Client: A tyrosine on one helix of my target meets both chains of my starting antibody Fv. The target is an HTH luxR-type domain-containing protein from Bacillota.

Target: MSTYRPEKILDRLTPREIELLQKLVQSQSMKELAKELYISERTLYNHLTNIYSKLDASNLIEAYNKAMELGYINPVM

Starting Fv: VH: QVQLQESGPGLVAPSQSLSITCTVSGFSLTSYGVNWVRQPPGKGLEWLGMIRSGGSTAYNSALKSRLSISKDNSKSQVFLKMNSLHTDDTARYYCARADRPSFDYWGQGTTVTVSS VL: DIVLTQSPASLSASVGETVTITCRASGNIISILAWYQQKQGKSPQLLVYYADNLADGVPSRFSGSGSGTQYSLKINSLQPDDFGSYYCQHNSGTATFGGGTKLEIK

Here is the predicted structure of the unmutated complex.
């Protein structure tokens, strides 16, 4: 899924950040996801806030929707 | 020993501006962000905004047009400015250190009364 | 934007009782939720972070739980020092507080 490039090149989501965002929207708890990824909750939180900053988002649903709008995530329905 | 202390004007007239200084010790402003929270008498906590260790800021969307947060790392000071004061801005104003995402140390707060 | 709804708004209880305070989020906050205690005339103090981790120095009779949109703070064997107000908070880079719960001695 690399056929779309957002106009804002310098602040792109990395492939890891895209993967994390998709996993975060499917999770109920940072603790369980952090455990699955073998990282601390603090490290996972840092990734989340970086993603929010790059997308100019303030919550998880907003971030996911903006990622879809920018072509990082395919809206498969 | 982590400490934060707010210093403000006490009494301010409506339509004027509020300036409060948060002086910190026991940690560096280059390592931790600082948040501003207010509490009107008898009411709950309201987040106002923050400044990150790198200097970027974020604000409560309802208040953003009236707020400005800045800092001086070398003086260990964080500054809150709020323009166009109303009597509803009467509150105790706190600064708090962020240890992502939580506010682990708080100042004692300073009371600001907006009255004509 | 995330809205946090705390209940109850006030609660009366006796020393030795166990109480539970709830916080509901308007959307999934993935356990990024903190609890603060504020005693009368004092600054707030952190009790719980990431929904269920106790802050340093907080007695084990406090516990947090929850995930998704539903969260709770439980206080076992209330002590005289536990009376005051409690606030939940979500922080995703911008912060928001619940409306608070005042815990009074019966």
């Amino acid at each position: 899924m690399s056929t779309y490039r957002p106009e804002k090149i310098l602040d792109r989501l990395t492939p890891r950040e895209i993967e994390l965002l998709q996993k975060l929207v499917q999770s109920q708890s940072m603790k369980e996801l952090a455990k699955e990824l073998y990282i601390s909750e603090r490290t996972l939180y840092n990734h989340l806030t970086n993603i929010y900053s790059k997308l100019d988002a303030s919550n998880l649903i907003e971030a996911y929707n903006k990622a879809m709008e920018l072509g990082y995530i395919n809206p498969v329905m | 020993q982590v400490q934060l202390q707010e210093s403000g004007p006490g009494l301010v007239a409506p339509s004027q501006s509020l300036s409060i200084t948060c002086t910190v010790s026991g940690f560096s402003l280059t390592s931790y962000g600082v948040n501003w929270v207010r509490q009107p008498p008898g009411k709950g906590l309201e987040w106002l905004g923050m400044i990150r260790s790198g200097g970027s800021t974020a604000y409560n969307s309802a208040l953003k047009s009236r707020l400005s947060i800045s800092k001086d790392n070398s003086k260990s000071q964080v500054f809150l400015k709020m323009n166009s004061l109303h009597t509803d801005d009467t509150a105790r104003y706190y600064c708090a250190r962020a240890d992502r995402p939580s506010f682990d140390y708080w100042g004692q707060g300073t009371t600001v009364t907006v009255s004509s | 934007d995330i809205v946090l709804t705390q209940s109850p708004a006030s609660l009366s209880a006796s020393v030795g009782e166990t109480v539970t305070i709830t916080c509901r989020a308007s959307g999934n906050i993935i356990s990024i939720l903190a609890w603060y205690q504020q005693k009368q005339g004092k600054s707030p103090q952190l009790l719980v972070y990431y929904a269920d981790n106790l802050a340093d120095g907080v007695p084990s009779r406090f516990s947090g739980s929850g995930s998704g949109t539903q969260y709770s703070l439980k206080i076992n064997s209330l002590q005289p020092d536990d009376f005051g107000s409690y606030y939940c908070q979500h922080n995703s880079g911008t912060a928001t507080f619940g409306g608070g719960t005042k815990l009074e001695i019966k």

Consultant: That tyrosine is Y45. Target residues carry no prefix here, while H: and L: mark the antibody's heavy and light chains, each numbered sequentially. All the structures and outcomes we discuss are computed rather than measured, so real binding may differ.

Client: What does H:R52N in CDR-H2 do?

Consultant: Computed binding goes up, and this variant becomes the current lead. Neither the arginine nor the asparagine keeps a steady contact with the target. The mutation replaces a long, positive side chain with a short, neutral one, but the contacts do not explain the gain.

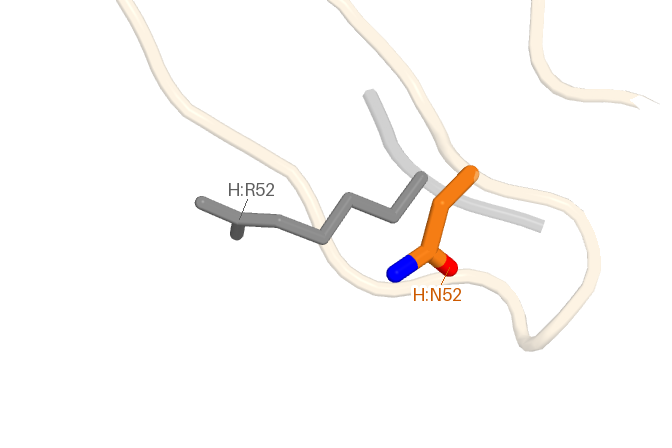
H:R52N, with the old side chain gray and the new one orange; target residues, blue in close-ups, are too distant to appear here. Throughout, dashed lines are the polar contacts of just the one model drawn; the discussion ignores those that don't recur across predictions.

Client: And L:D52S in CDR-L2?

Consultant: It scores below the current lead, so the aspartate stays. L:D52 forms a salt bridge with K31, whereas serine only grazes that lysine. Losing the negative partner for K31 is the likely cost.

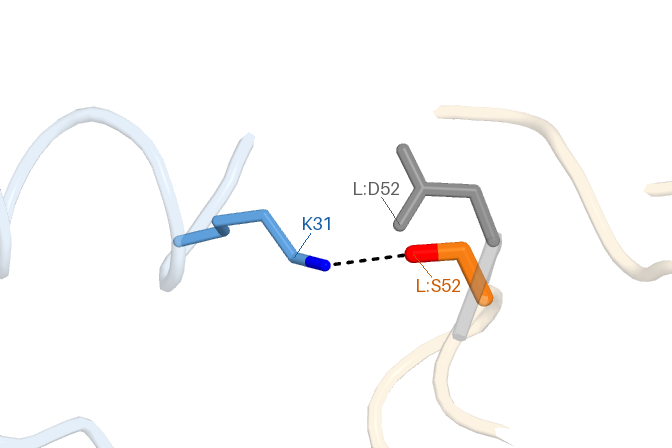
L:D52S beside target K31.

Client: How does L:N91S in CDR-L3 fare?

Consultant: This variant is expected to be a weaker binder and is dropped. L:N91 hydrogen bonds to Y45 through both backbone and side chain, while the shorter serine has no lasting contact. L:I30 gains packing against L24, but L:I2 leaves N59 and L:N53 loses its hydrogen bond to K31. Serine probably lacks the reach to hold this part of the interface.

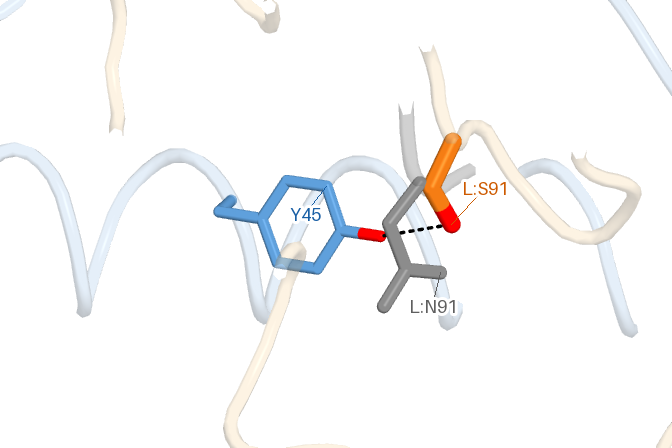
L:N91S with target Y45.

Client: What about H:P101I in CDR-H3 together with L:I30H in CDR-L1?

Consultant: The pair is predicted to be strongly deleterious, and neither is kept. In the current lead, H:P101 rests against Y45, and L:I30 nestles among Q28, S29, M30 and L60, its backbone hydrogen bonded to that of M30. The variant cannot be placed reliably on the target. A polar histidine ring may suit that partly greasy patch poorly, and removing proline may loosen CDR-H3, but the effects cannot be separated.

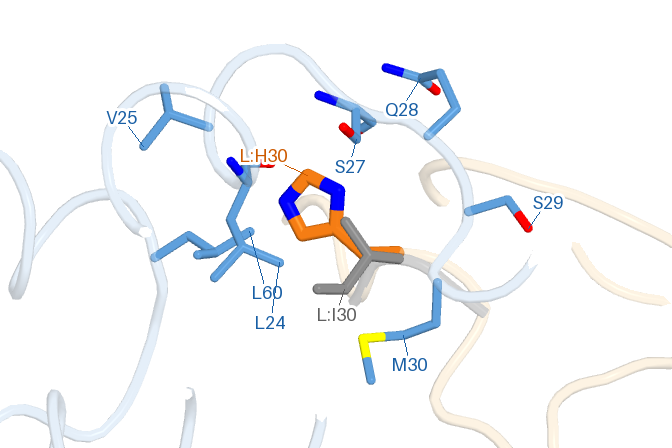
L:I30H laid onto the earlier design's pose, near target L24, Q28, S29, M30 and L60.

Client: What happens with L:S92D in CDR-L3?

Consultant: Computed binding goes down sharply, and the current lead stands. L:S92 lies against Y52 and hydrogen bonds to the backbone of S58. With aspartate, no dependable arrangement emerges. One possibility is that a charged carboxylate is costly to shield from water here; it also cannot donate a hydrogen bond as a hydroxyl can.

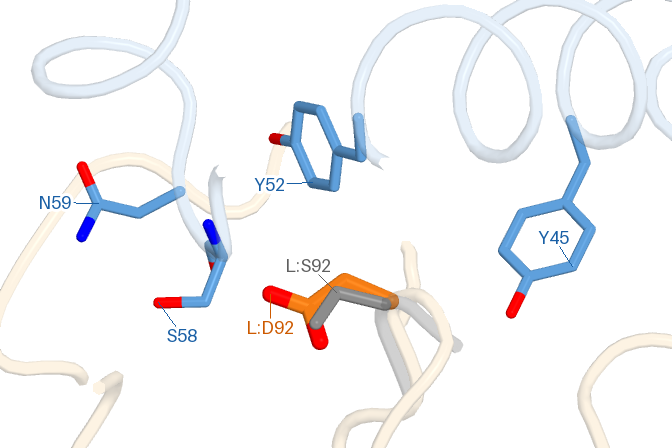
L:S92D laid onto the earlier design's pose, with target Y45, Y52, S58 and N59.

Client: And H:G54K in CDR-H2 combined with L:S92Y?

Consultant: Together they are predicted to stabilize the complex, and both enter the current lead. Where glycine had no steady contact, H:K54 hydrogen bonds to the backbone of S53 and leans on D56. L:Y92 trades the serine's contacts for packing and backbone-to-backbone hydrogen bonds with L60 and I61, hydrophobic neighbors that plausibly suit an aromatic ring.

The antibody also shifts. H:N52 and H:S56 now hydrogen bond to D56, and H:R100 moves from Y45 to Y52. R42 loses both its salt bridge with H:D99 and its like-charge encounter with H:R100. Neither mutation can take the credit alone.

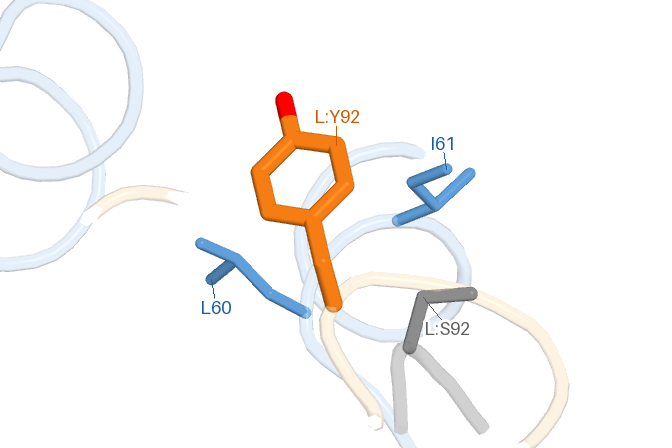
L:S92Y with target L60 and I61, the old binder laid onto the new pose.

Client: What does L:N28L do in CDR-L1?

Consultant: It scores far below the current lead and is discarded. L:N28 hydrogen bonds to the backbone of S27, and the leucine variant has no trustworthy docked position. Leucine is similar in size but lacks the amide, which suggests that this polar contact matters.

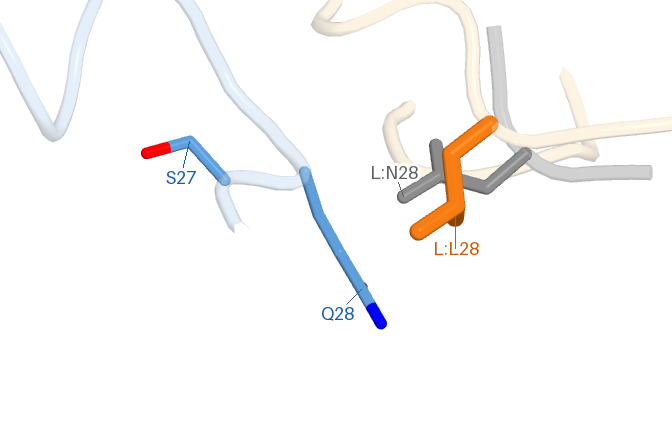
L:N28L near target S27 and Q28.

Client: And L:S31D, in the same loop?

Consultant: That variant is expected to be a stronger binder and becomes the current lead. Serine at this stage simply rests against S29. Aspartate contacts S29 and M30, hydrogen bonds to the M30 backbone and forms a salt bridge with K31. Nearby, L:N28 takes over from L:S67 in packing against Q28. The carboxylate probably helps because it can serve both a backbone amide and a positive side chain.

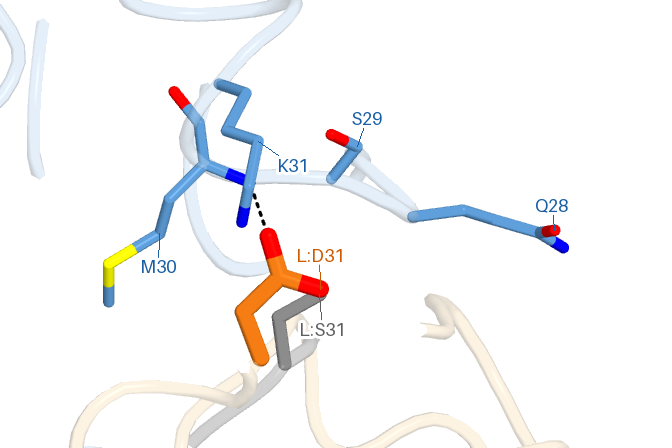
L:S31D with target Q28, S29, M30 and K31.

Client: What comes of the charge reversal H:R100E in CDR-H3?

Consultant: It is predicted to be neutral, so arginine stays. H:R100 sits against Y52, and glutamate keeps that contact while adding S58. The sign of the charge seems to matter little here.

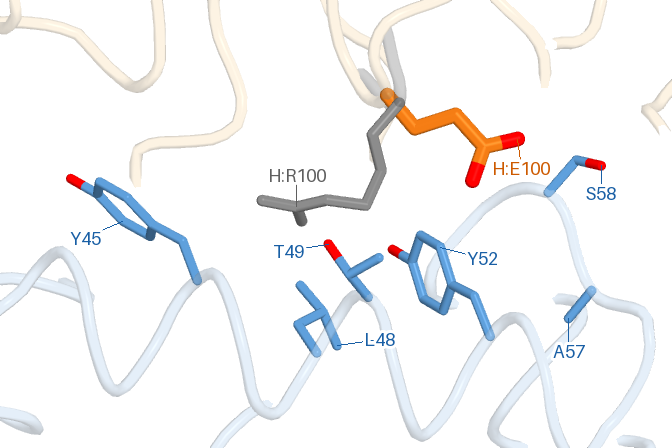
H:R100E near target Y45, T49, Y52 and S58.

Client: How does L:D52S behave on this background?

Consultant: Computed binding is essentially unchanged this time, and the mutation is not adopted. L:D52 packs against K31 and forms a salt bridge with it, but also lies near the negative E41. Serine hardly reaches either. Relief from that repulsion may offset the lost attraction, and L:D31 now offers K31 another partner, which could explain why the earlier penalty disappears.

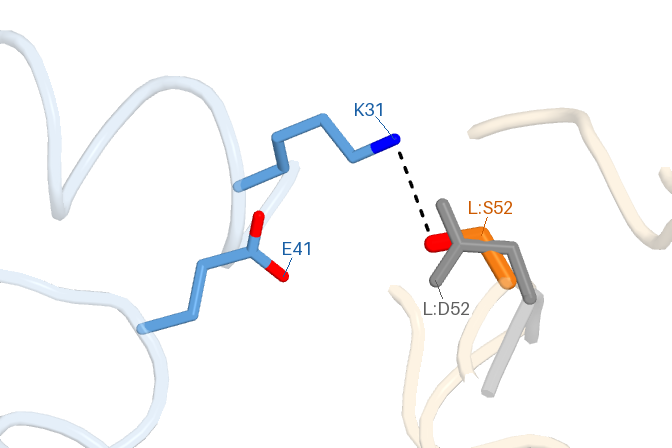
L:D52S with target K31 and E41.

Client: What about H:S53K in CDR-H2 plus L:G93S in CDR-L3?

Consultant: The variant scores about level with the current lead, and neither mutation is carried forward. H:S53 has no steady contact, and lysine only brushes target S53. L:G93 skims N59 and I61, while serine there packs against I61. These small additions apparently count for little.

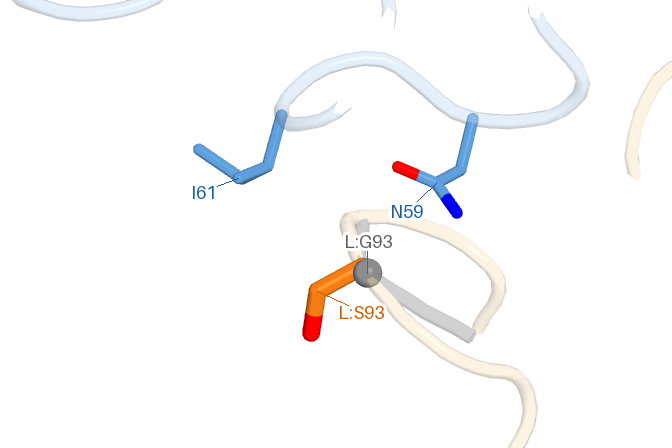
L:G93S beside target N59 and I61.

Client: And H:S31D in CDR-H1?

Consultant: The prediction is neutral, so the serine remains. Neither side chain engages the target, and the added charge presumably has no partner within reach.

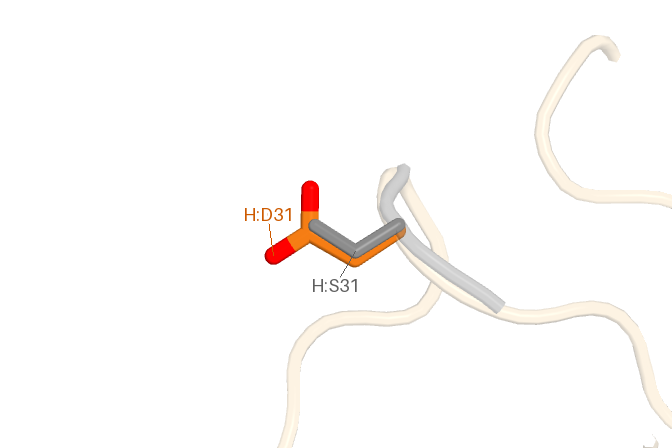
H:S31D, with no target residue near enough to be drawn.

Client: How about H:R100K?

Consultant: Computed binding holds about steady, and arginine is again retained. Lysine gives up the packing against Y52 and only grazes T49, while L:I30 loses contact with S27. Taken with the glutamate result, this suggests that H:R100 contributes little in this pose.

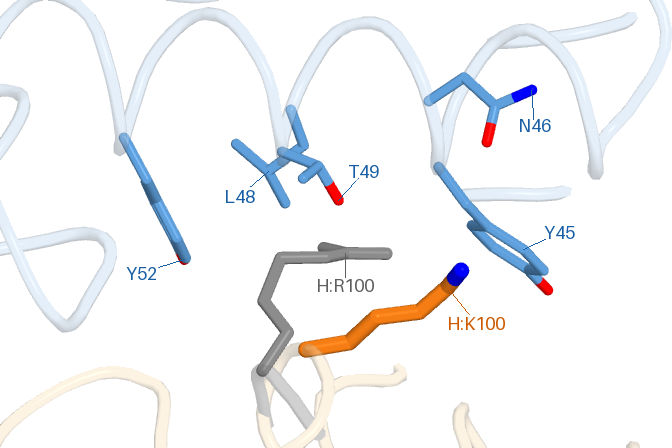
H:R100K near target Y45, N46, L48, T49 and Y52.

Client: What do L:I32R in CDR-L1 and L:G93N do together?

Consultant: They are predicted to destabilize the complex severely, and both are left out. L:I32 fits against M30 and L60, and L:G93 lies at the edge of N59 and I61. The variant has no reliable placement. Putting a charged arginine against hydrophobic side chains is a plausible cause, though asparagine could also disturb CDR-L3.

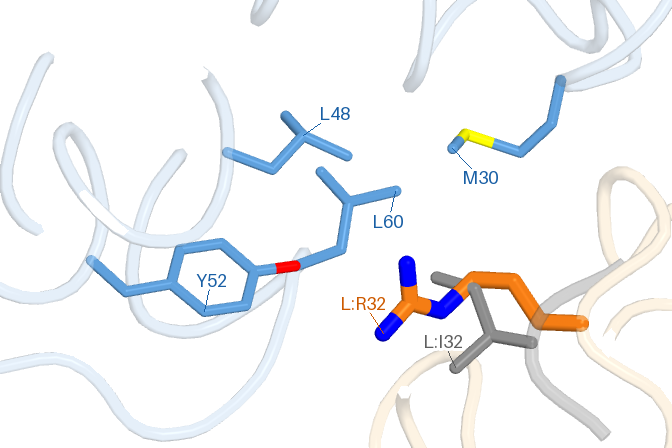
L:I32R with target M30, L48, Y52 and L60.

Client: And H:S56R in CDR-H2 with L:Y50V in CDR-L2?

Consultant: This variant is expected to be a much weaker binder, so the current lead is unchanged. H:R56 exchanges the serine's hydrogen bond to D56 for packing, and gains a salt bridge with E62 while approaching the positive K66. L:Y50 covers M30 and Y45, whereas valine scarcely reaches M30. L:N53 also loses its hydrogen bond to Y45, although H:P101 gains packing there. The missing aromatic ring may outweigh the new contacts, but either mutation could be responsible.

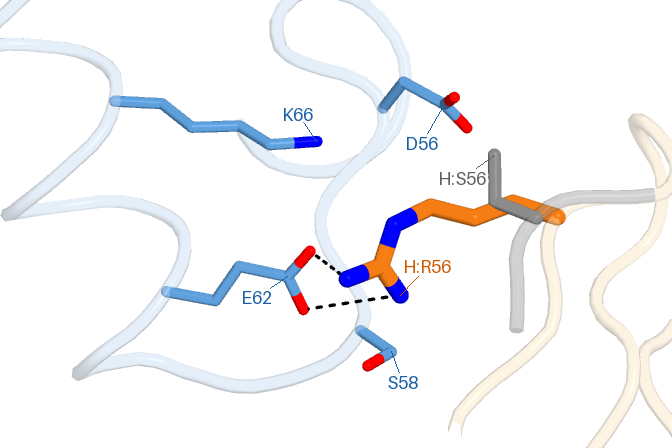
H:S56R among target D56, S58, E62 and K66.

Client: What does H:S53K do alone?

Consultant: It scores about the same as the current lead and is not kept. As in the paired variant, a serine with no steady contact becomes a lysine that just brushes target S53, so the position looks peripheral.

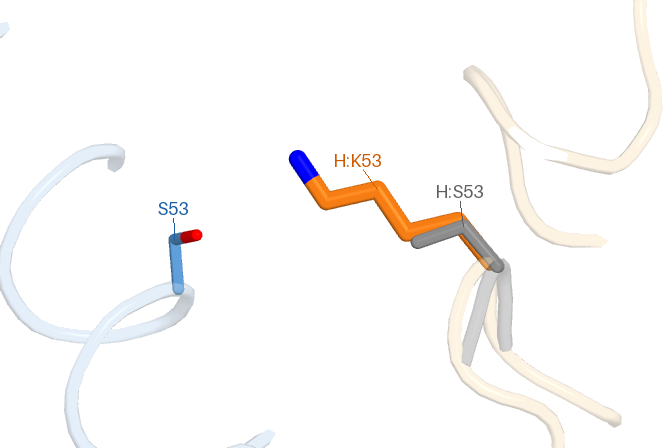
H:S53K near target S53.

Client: Which design comes out best overall?

Consultant: The one carrying H:R52N, H:G54K, L:S31D and L:S92Y. It scores far above the starting Fv, and its interface is predicted with confidence.

Its sequence: VH: QVQLQESGPGLVAPSQSLSITCTVSGFSLTSYGVNWVRQPPGKGLEWLGMINSKGSTAYNSALKSRLSISKDNSKSQVFLKMNSLHTDDTARYYCARADRPSFDYWGQGTTVTVSS VL: DIVLTQSPASLSASVGETVTITCRASGNIIDILAWYQQKQGKSPQLLVYYADNLADGVPSRFSGSGSGTQYSLKINSLQPDDFGSYYCQHNYGTATFGGGTKLEIK

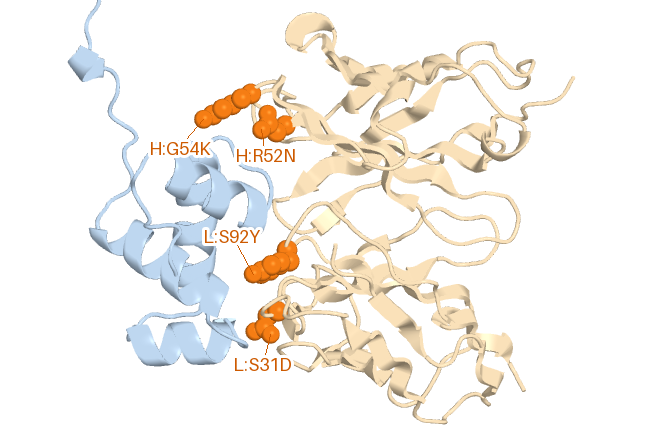
The whole final complex, with the target pale blue, the binder pale orange and side chains that differ from the start as orange spheres.

Client: So what does this target want from a binder?

Consultant: The predictions favor a light chain that follows the target from S27 to K31. That means an amide at L:N28 for the S27 backbone, a carboxylate at L:D31 for the M30 backbone and K31, and hydrophobic side chains at L:I30 and L:I32 against the patch formed by L24, M30 and L60.

They also favor aromatic rings at L:Y50, against M30 and Y45, and at L:Y92, against L60 and I61, with L:N91 hydrogen bonding to the S58 backbone. On the heavy chain, polar H:N52 and H:S56 and positive H:K54 gather around D56. The evidence for the isoleucines, the tyrosines, H:K54 and H:S56 comes from paired mutations, so their individual roles are less certain.

The predictions argue against leucine at L:28, serine at L:91 and aspartate at L:92, and more tentatively against polar or charged replacements for those isoleucines or a small side chain at L:50. The charge changes tried at H:31, H:53 and H:100 offer little. An acid at L:52 appears dispensable in the later pose, where K31 has another negative partner.